# Substitutions in a nanobody modelled against a Bradyrhizobium toxin

The starting design was a 126-residue nanobody (VHH) directed at a toxin from Bradyrhizobium. All structures and binding effects described here were predicted by computation, not measured in a laboratory. Residues are numbered sequentially along each chain, without an antibody numbering scheme.

Target sequence: MAEYRLSERTRADLIDIYDFTESRFGKYQAEAYYAGLVRSFGLLADFPLIGQQVDELAAGYRRFRFQSHLIFYTVQPDHVEIRAILHGAQDIRPQLFD

Starting nanobody: QVQLVESGGGLVQAGGSLRLSCAVSGRTFGILALGWFRQAPGKEREFVAGIIVADGVTYVADSAKGRFTISRDNAKNSVYLQMDSLKPEDTALYYCAALDENIGTGNKLADLFPYWGQGTQVTVSS

Predicted complex (target, then binder):
Amino acid sequence: MAEYRLSERTRADLIDIYDFTESRFGKYQAEAYYAGLVRSFGLLADFPLIGQQVDELAAGYRRFRFQSHLIFYTVQPDHVEIRAILHGAQDIRPQLFD
Amino acid sequence: QVQLVESGGGLVQAGGSLRLSCAVSGRTFGILALGWFRQAPGKEREFVAGIIVADGVTYVADSAKGRFTISRDNAKNSVYLQMDSLKPEDTALYYCAALDENIGTGNKLADLFPYWGQGTQVTVSS
């Protein structure tokens, strides 16, 4: 069975995304968006190499877009590790992954 | 939307080979992966093979490893499934499917693919 794990940073990102979405669009939209992110994690676990390599941002990182956000992850021997979820409109630089 | 049309199915004797083709047309921007699934009567759709559009990385189900090969021809906008050493157990309706960033709902891999062709029948006689 393919597995994914969430980093501490990602759990914080999810909370921020949920709170923002709920405050702007309501609880139903926040729950639907969160479910979509979780389905994306499952997809990455099944197809670890589907995301774009972004070694220039952080060595070994891959990026996968879900709607307005970019999911950053690394491939481990027995799972994928979801490292961060950042809004696609922001200026994403290597320092964000320290 | 993206359109997928399968061809190449038919009747073949066990041990034989077939090559399935999937013509990909319409709105193809944003397609991340293309794949083959199959469904035997009374069974759920089963993943067979997939290919990542960006870099050509392939995934093949354990039941097909060593026998089936997925490939893509960008110039013809086509995806192929080369099936060798066919067994009666490979008899099924074979579907081409496509995945983009608007993944479907559900927990099974097939549920995540929003776009499907109509299927092509493969029958392997003993």

The nanobody sat across a target helix, the following loop and a nearby strand. Its CDR3 covered the helix, with I103 and G104 at target R39, L99 and L112 against L43, and L109 against D46. Binder F47 (framework), Y59, L109 and F113 surrounded the target's own F47. In CDR2, I52 and V57 met target I50 and L49, respectively, while Y59 also touched P48 and hydrogen-bonded to the L49 backbone. In CDR1, L32 rested on target F64.

Each mutant was made from, and compared with, the running best, initially this design. All substitutions were in the binder.

## 1. A33M

The change was A33M, and the predicted effect was a much tighter hold on the target. In CDR1, A33 had only grazed target I50, whereas methionine packed against both I50 and target F47. Binder I52 also gained contact with target L49. The longer nonpolar side chain probably filled space beside the hydrophobic loop that alanine had left empty. This mutant became the running best.

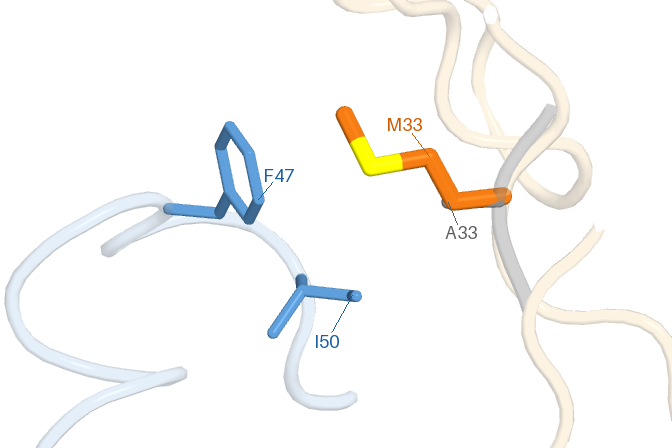
A33M beside target F47 and I50, with the old side chain in gray, the new one in orange and target residues in blue. These views use one predicted model apiece and draw its polar contacts as dashes; the text counts only contacts that most of the models share.

## 2. Y59F and E101D

Together, Y59F and E101D seemed to hurt predicted binding severely. No reliable pose emerged, so the new contacts were unknown. Y59F removed the hydroxyl from a residue that had hydrogen-bonded to the target L49 backbone, while E101D shortened a CDR3 side chain that had formed a salt bridge with target R65. Either could have mattered, and neither was kept.

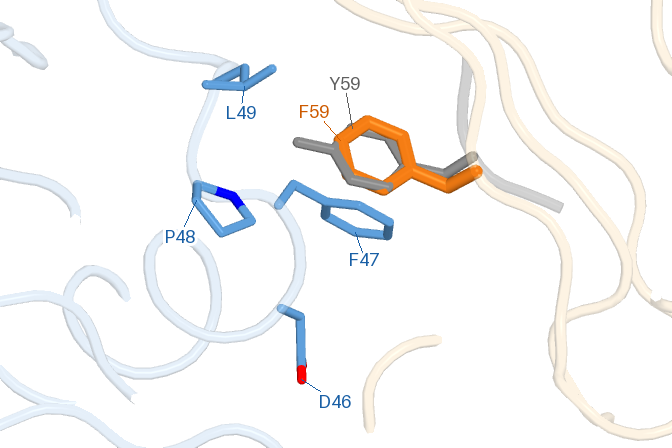
Y59F with target F47, P48 and L49.

## 3. Y59M and G106D

The mutant assessed next carried Y59M and G106D, and its computed binding was far weaker than that of the running best. It could not be placed on the target with confidence. Methionine lacked tyrosine's ring and hydroxyl, and aspartate replaced a flexible CDR3 glycine at the fringe of target R39. This mutant alone could not apportion the loss, and both substitutions were dropped.

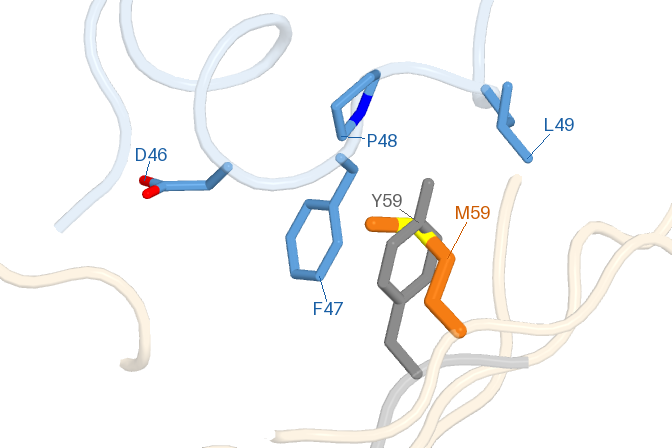
Y59M with target residues D46 to L49.

## 4. G106D

Following G106D alone, the target was predicted to be bound less well than by the running best. Like glycine, the aspartate only brushed target R39, forming no salt bridge. Binder I103 gained contact with target F64, but this did not compensate. Losing glycine's backbone freedom may have been costly. G106 was retained, and the milder decline suggested that Y59M had contributed to the preceding result.

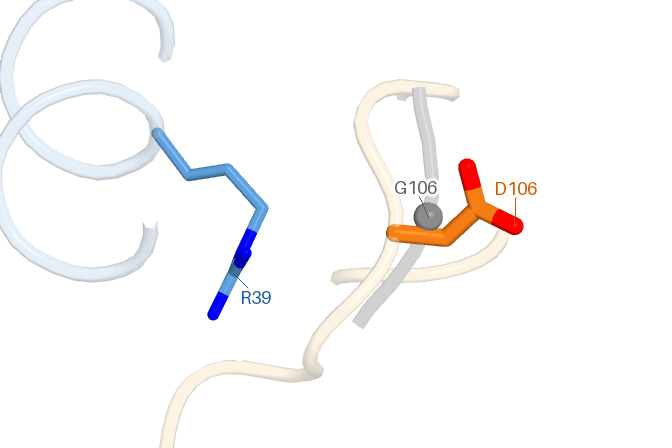
G106D near target R39.

## 5. Y59W

With Y59W, the modelled hold on the target was much looser. Tyrosine had lain against target F47 and P48 while bonding to the L49 backbone, but the tryptophan mutant had no dependable pose. Although aromatic, tryptophan is bulkier and carries its hydrogen-bond donor elsewhere, so it probably could not reproduce that arrangement. It was discarded.

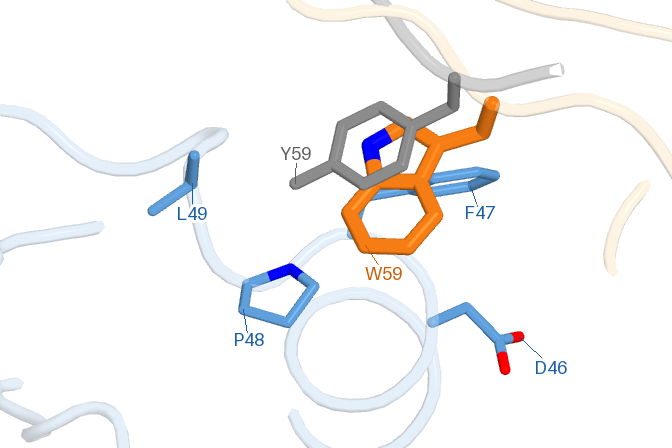
Y59W alongside target F47, P48 and L49.

## 6. L32F

L32F appeared to do considerable harm to predicted binding. In the running best, this CDR1 leucine packed against target I50 and F64. Phenylalanine reached the same two residues, but the nanobody shifted on the target. The rigid ring may have been accommodated only at the expense of the fit elsewhere. L32 was kept.

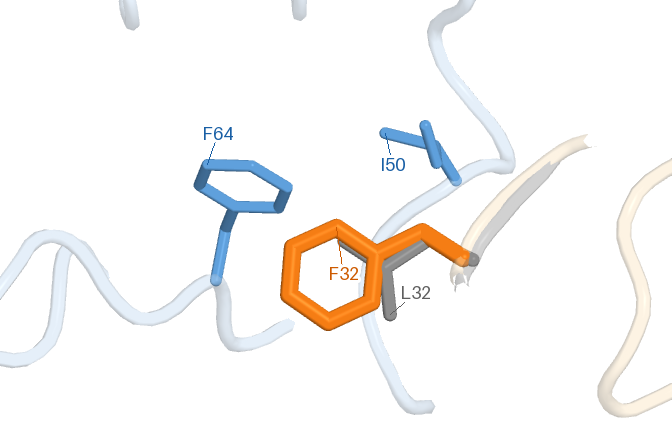
L32F with target I50 and F64.

## 7. I103N

For the I103N mutant, computed binding was weaker than that of the running best. The CDR3 isoleucine had packed against target R39 and S40. Asparagine instead hydrogen-bonded to S40 and touched F66. A new hydrogen bond must repay the cost of stripping water from both partners, and this one apparently did not make up for the lost nonpolar packing. I103 stayed.

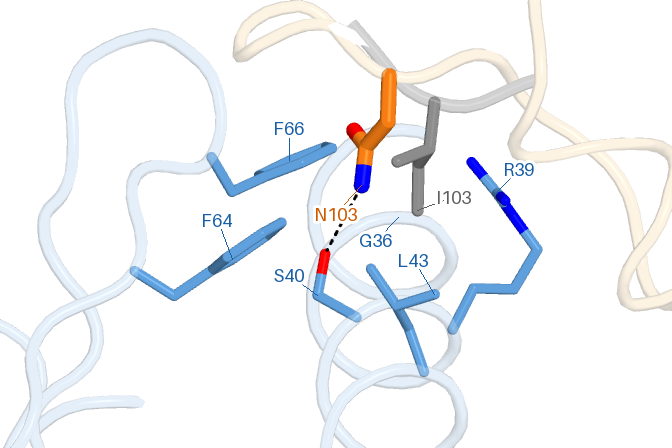
I103N among target R39, S40 and F66.

## 8. Y59N

After Y59N, the target was expected to be bound far less well. No credible pose was obtained. Asparagine can donate a hydrogen bond, but it was probably too short to reach the target L49 backbone as tyrosine had, and it offered no ring to F47 and P48. The substitution was not adopted.

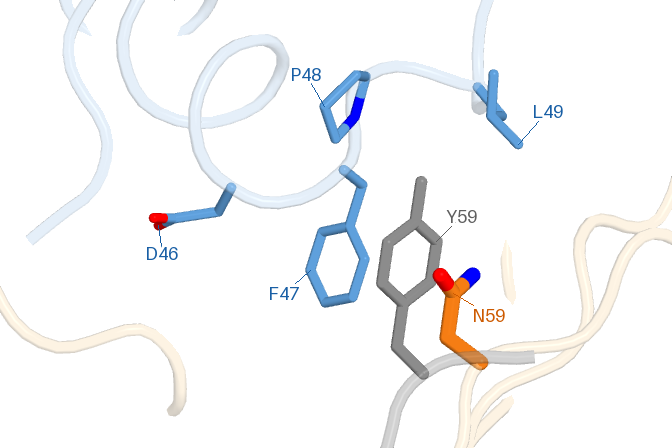
Y59N near target F47, P48 and L49.

## 9. Y59V

Substituting Y59V loosened the predicted hold on the target. Valine still touched target F47 but lost both the P48 contact and the hydrogen bond to L49. A small hydrophobic side chain thus seemed to perform only part of tyrosine's role, and the running best was unchanged.

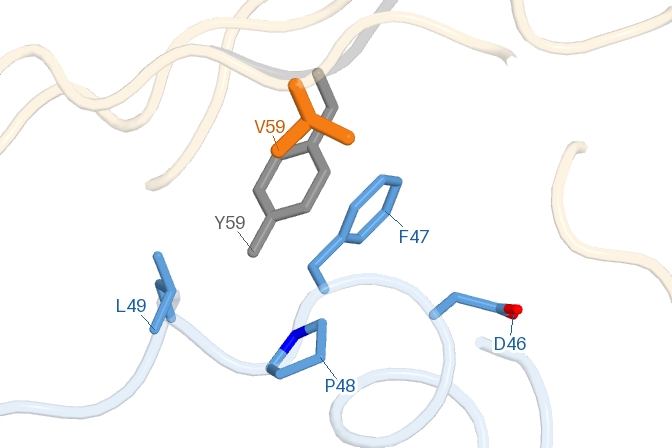
Y59V with the target segment from D46 to L49.

## 10. Y59F

Y59F on its own seemed to hurt modelled binding greatly. The ring still lay against target F47 and P48, but the hydrogen bond to L49 was gone, and binder L32 lost contact with target I50. The hydroxyl therefore appeared important, and this substitution could have sufficed for the decline in mutant 2. The contacts did not fully explain why phenylalanine fared worse than valine, which also lacked the bond. Y59 was retained.

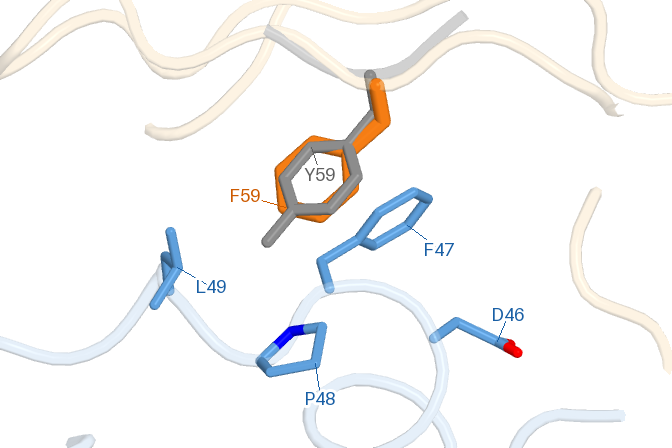
Y59F beside target F47, P48 and L49.

## 11. Y59I

The Y59I mutant was predicted to bind more weakly than the running best. Isoleucine made no consistent contact with the target, giving up tyrosine's packing on F47 and P48 and its bond to L49. Hydrophobicity alone was apparently insufficient here, and the mutant was set aside.

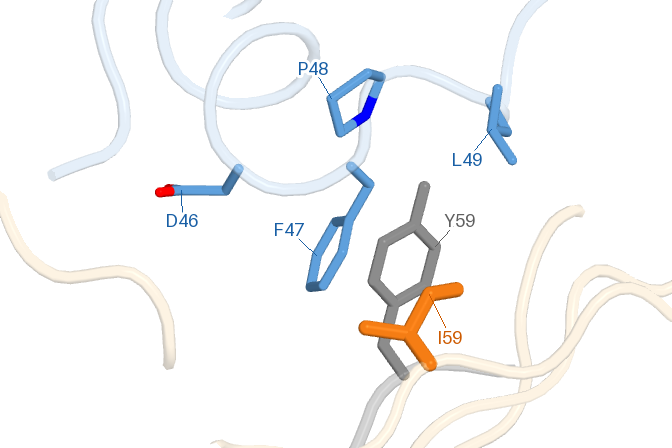
Y59I near target residues D46 to L49.

## 12. T105D

Following T105D, the target was predicted to be bound better than by the running best. In CDR3, threonine had simply rested against target R39, whereas aspartate formed a salt bridge with it. The contrast with G106D suggested that a negative charge helped only where it was placed to engage the arginine. This mutant, carrying A33M and T105D, became the running best.

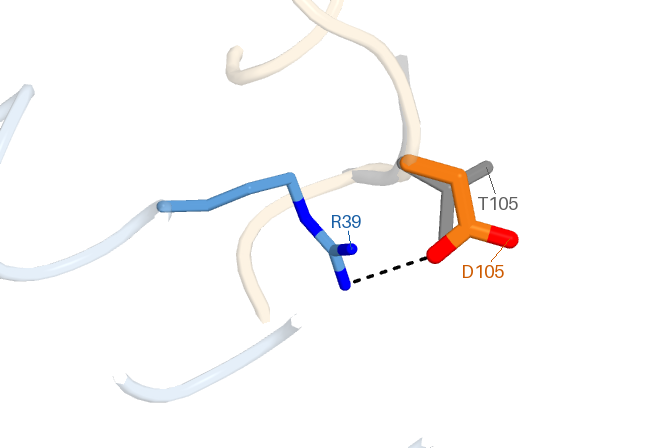
T105D with target R39.

## 13. I52L and A54R

The paired CDR2 substitutions I52L and A54R tightened the computed hold on the target. Leucine preserved isoleucine's packing against target L49 and I50. A54 had made no lasting contact, but arginine hydrogen-bonded to the backbone of target I50 and G51 and lay against Q52. Its long side chain and multiple donors are well suited to exposed backbone carbonyls, although this mutant did not separate the two effects. Both substitutions entered the running best.

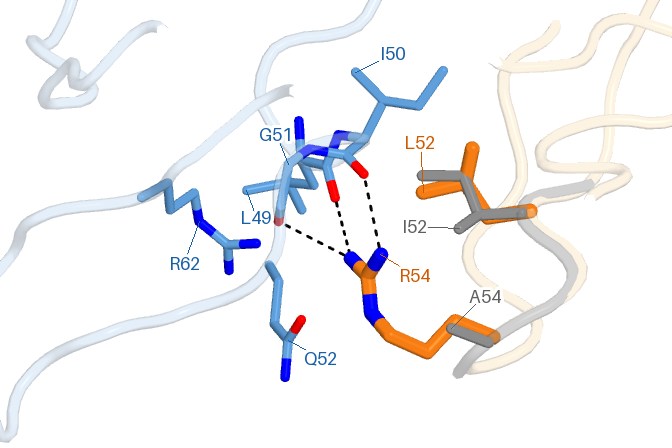
I52L and A54R with target L49, I50, G51 and Q52.

## 14. Y59T

Y59T seemed to impair predicted binding. Like valine, threonine touched target F47 but lost the P48 contact and the L49 hydrogen bond. Its hydroxyl lies close to the main chain and presumably could not stand in for one held at the far end of a ring. Tyrosine was kept.

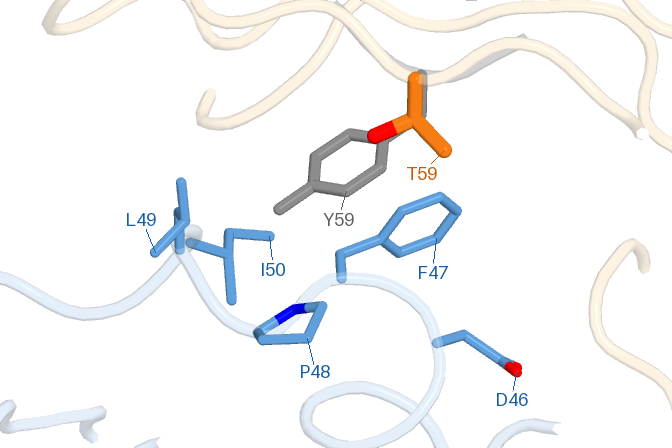
Y59T with target F47, P48 and L49.

## 15. M33L

For the M33L mutant, modelled binding was on par with that of the running best. By this stage methionine packed only against target F47, while leucine reached both F47 and I50. The extra contact brought no clear benefit, suggesting that either sizeable aliphatic side chain could fill the space. M33 remained.

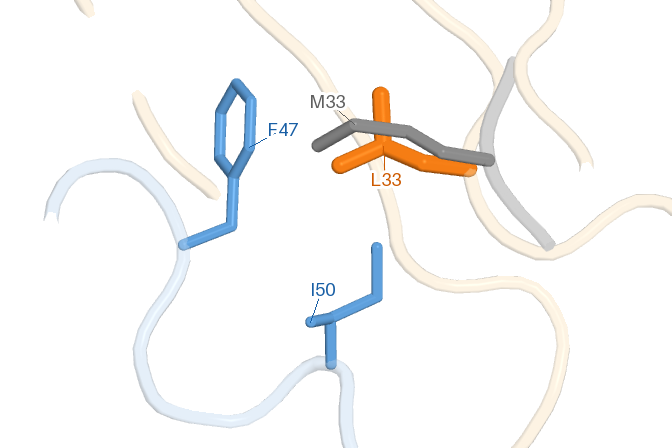
M33L beside target F47 and I50.

## 16. L52I and K108R

After L52I and K108R, the target was expected to be bound about as well as before. Both isomers at binder position 52 packed against target L49 and I50, and neither basic residue at CDR3 position 108 engaged the target steadily. Reverting position 52 at no evident cost pointed to A54R as the source of the gain in mutant 13, although K108R made the comparison imperfect. Neither substitution was carried forward.

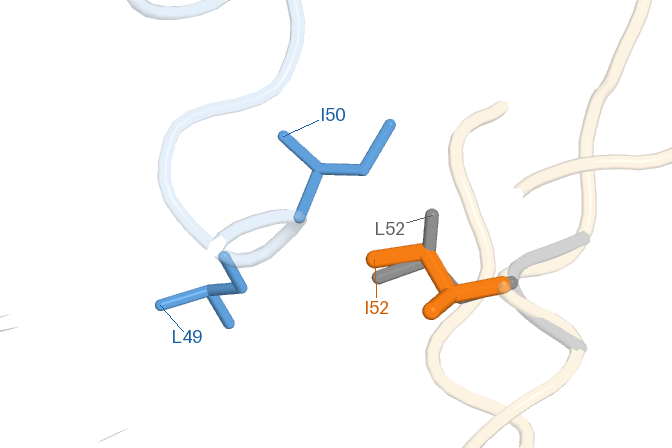
L52I with target L49 and I50.

## 17. F29S

With F29S, the predicted hold was neither tighter nor looser. Neither phenylalanine nor serine at this CDR1 position made persistent contact with the target, which probably explained why so large a chemical change was tolerated. The running best kept F29.

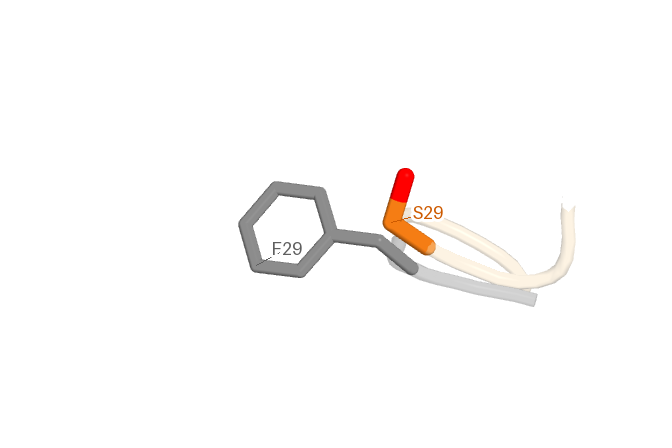
F29S, with no target residue close enough to be drawn.

## 18. Y59R and G104Y

The combination of Y59R and G104Y appeared to damage computed binding severely. The complex could not be modelled with confidence. Arginine replaced the tyrosine that had engaged target F47, P48 and L49, while a bulky ring replaced the CDR3 glycine whose backbone had hydrogen-bonded to target R39. Their separate effects were unresolved, and both were dropped.

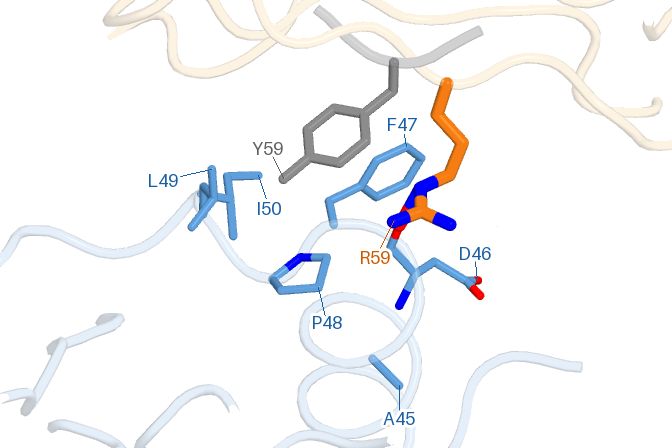
Y59R with target F47, P48, L49 and I50.

## Final design and target preferences

The best design overall was mutant 13, carrying A33M, I52L, A54R and T105D. It had a confidently modelled interface and was predicted to bind far better than the start.

Final nanobody: QVQLVESGGGLVQAGGSLRLSCAVSGRTFGILMLGWFRQAPGKEREFVAGILVRDGVTYVADSAKGRFTISRDNAKNSVYLQMDSLKPEDTALYYCAALDENIGDGNKLADLFPYWGQGTQVTVSS

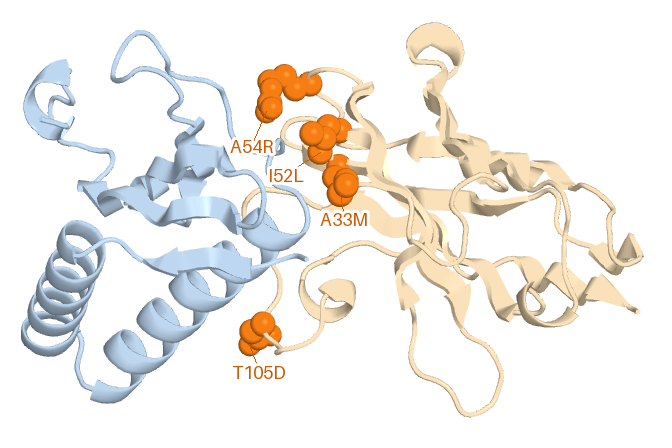
The final complex, with the target in pale blue, the binder in pale orange and side chains that differ from the start as orange spheres.

The predictions favored close nonpolar packing around the target's F47–I50 loop, supported by hydrogen bonds to its backbone. Binder position 59 called for tyrosine, which supplied both and outperformed every replacement. Position 33 favored methionine or leucine over alanine, position 52 accepted leucine or isoleucine, and arginine at 54 extended the backbone bonding to target I50 and G51. Binder F47, V57, L109 and F113 completed this patch but were never varied.

Along the target helix, the predictions favored isoleucine over asparagine at binder position 103 and aspartate at 105. The D105 salt bridge was uncertain, since the final model showed only packing against target R39. Binder G104 kept its backbone bond to R39, and the untested L99 and L112 covered target L43.

Binder positions 29 and 108 appeared to offer little. The predictions argued against phenylalanine at 32, aspartate at 106, trading nonpolar packing at 103 for a hydrogen bond, and replacing Y59, even with another aromatic residue.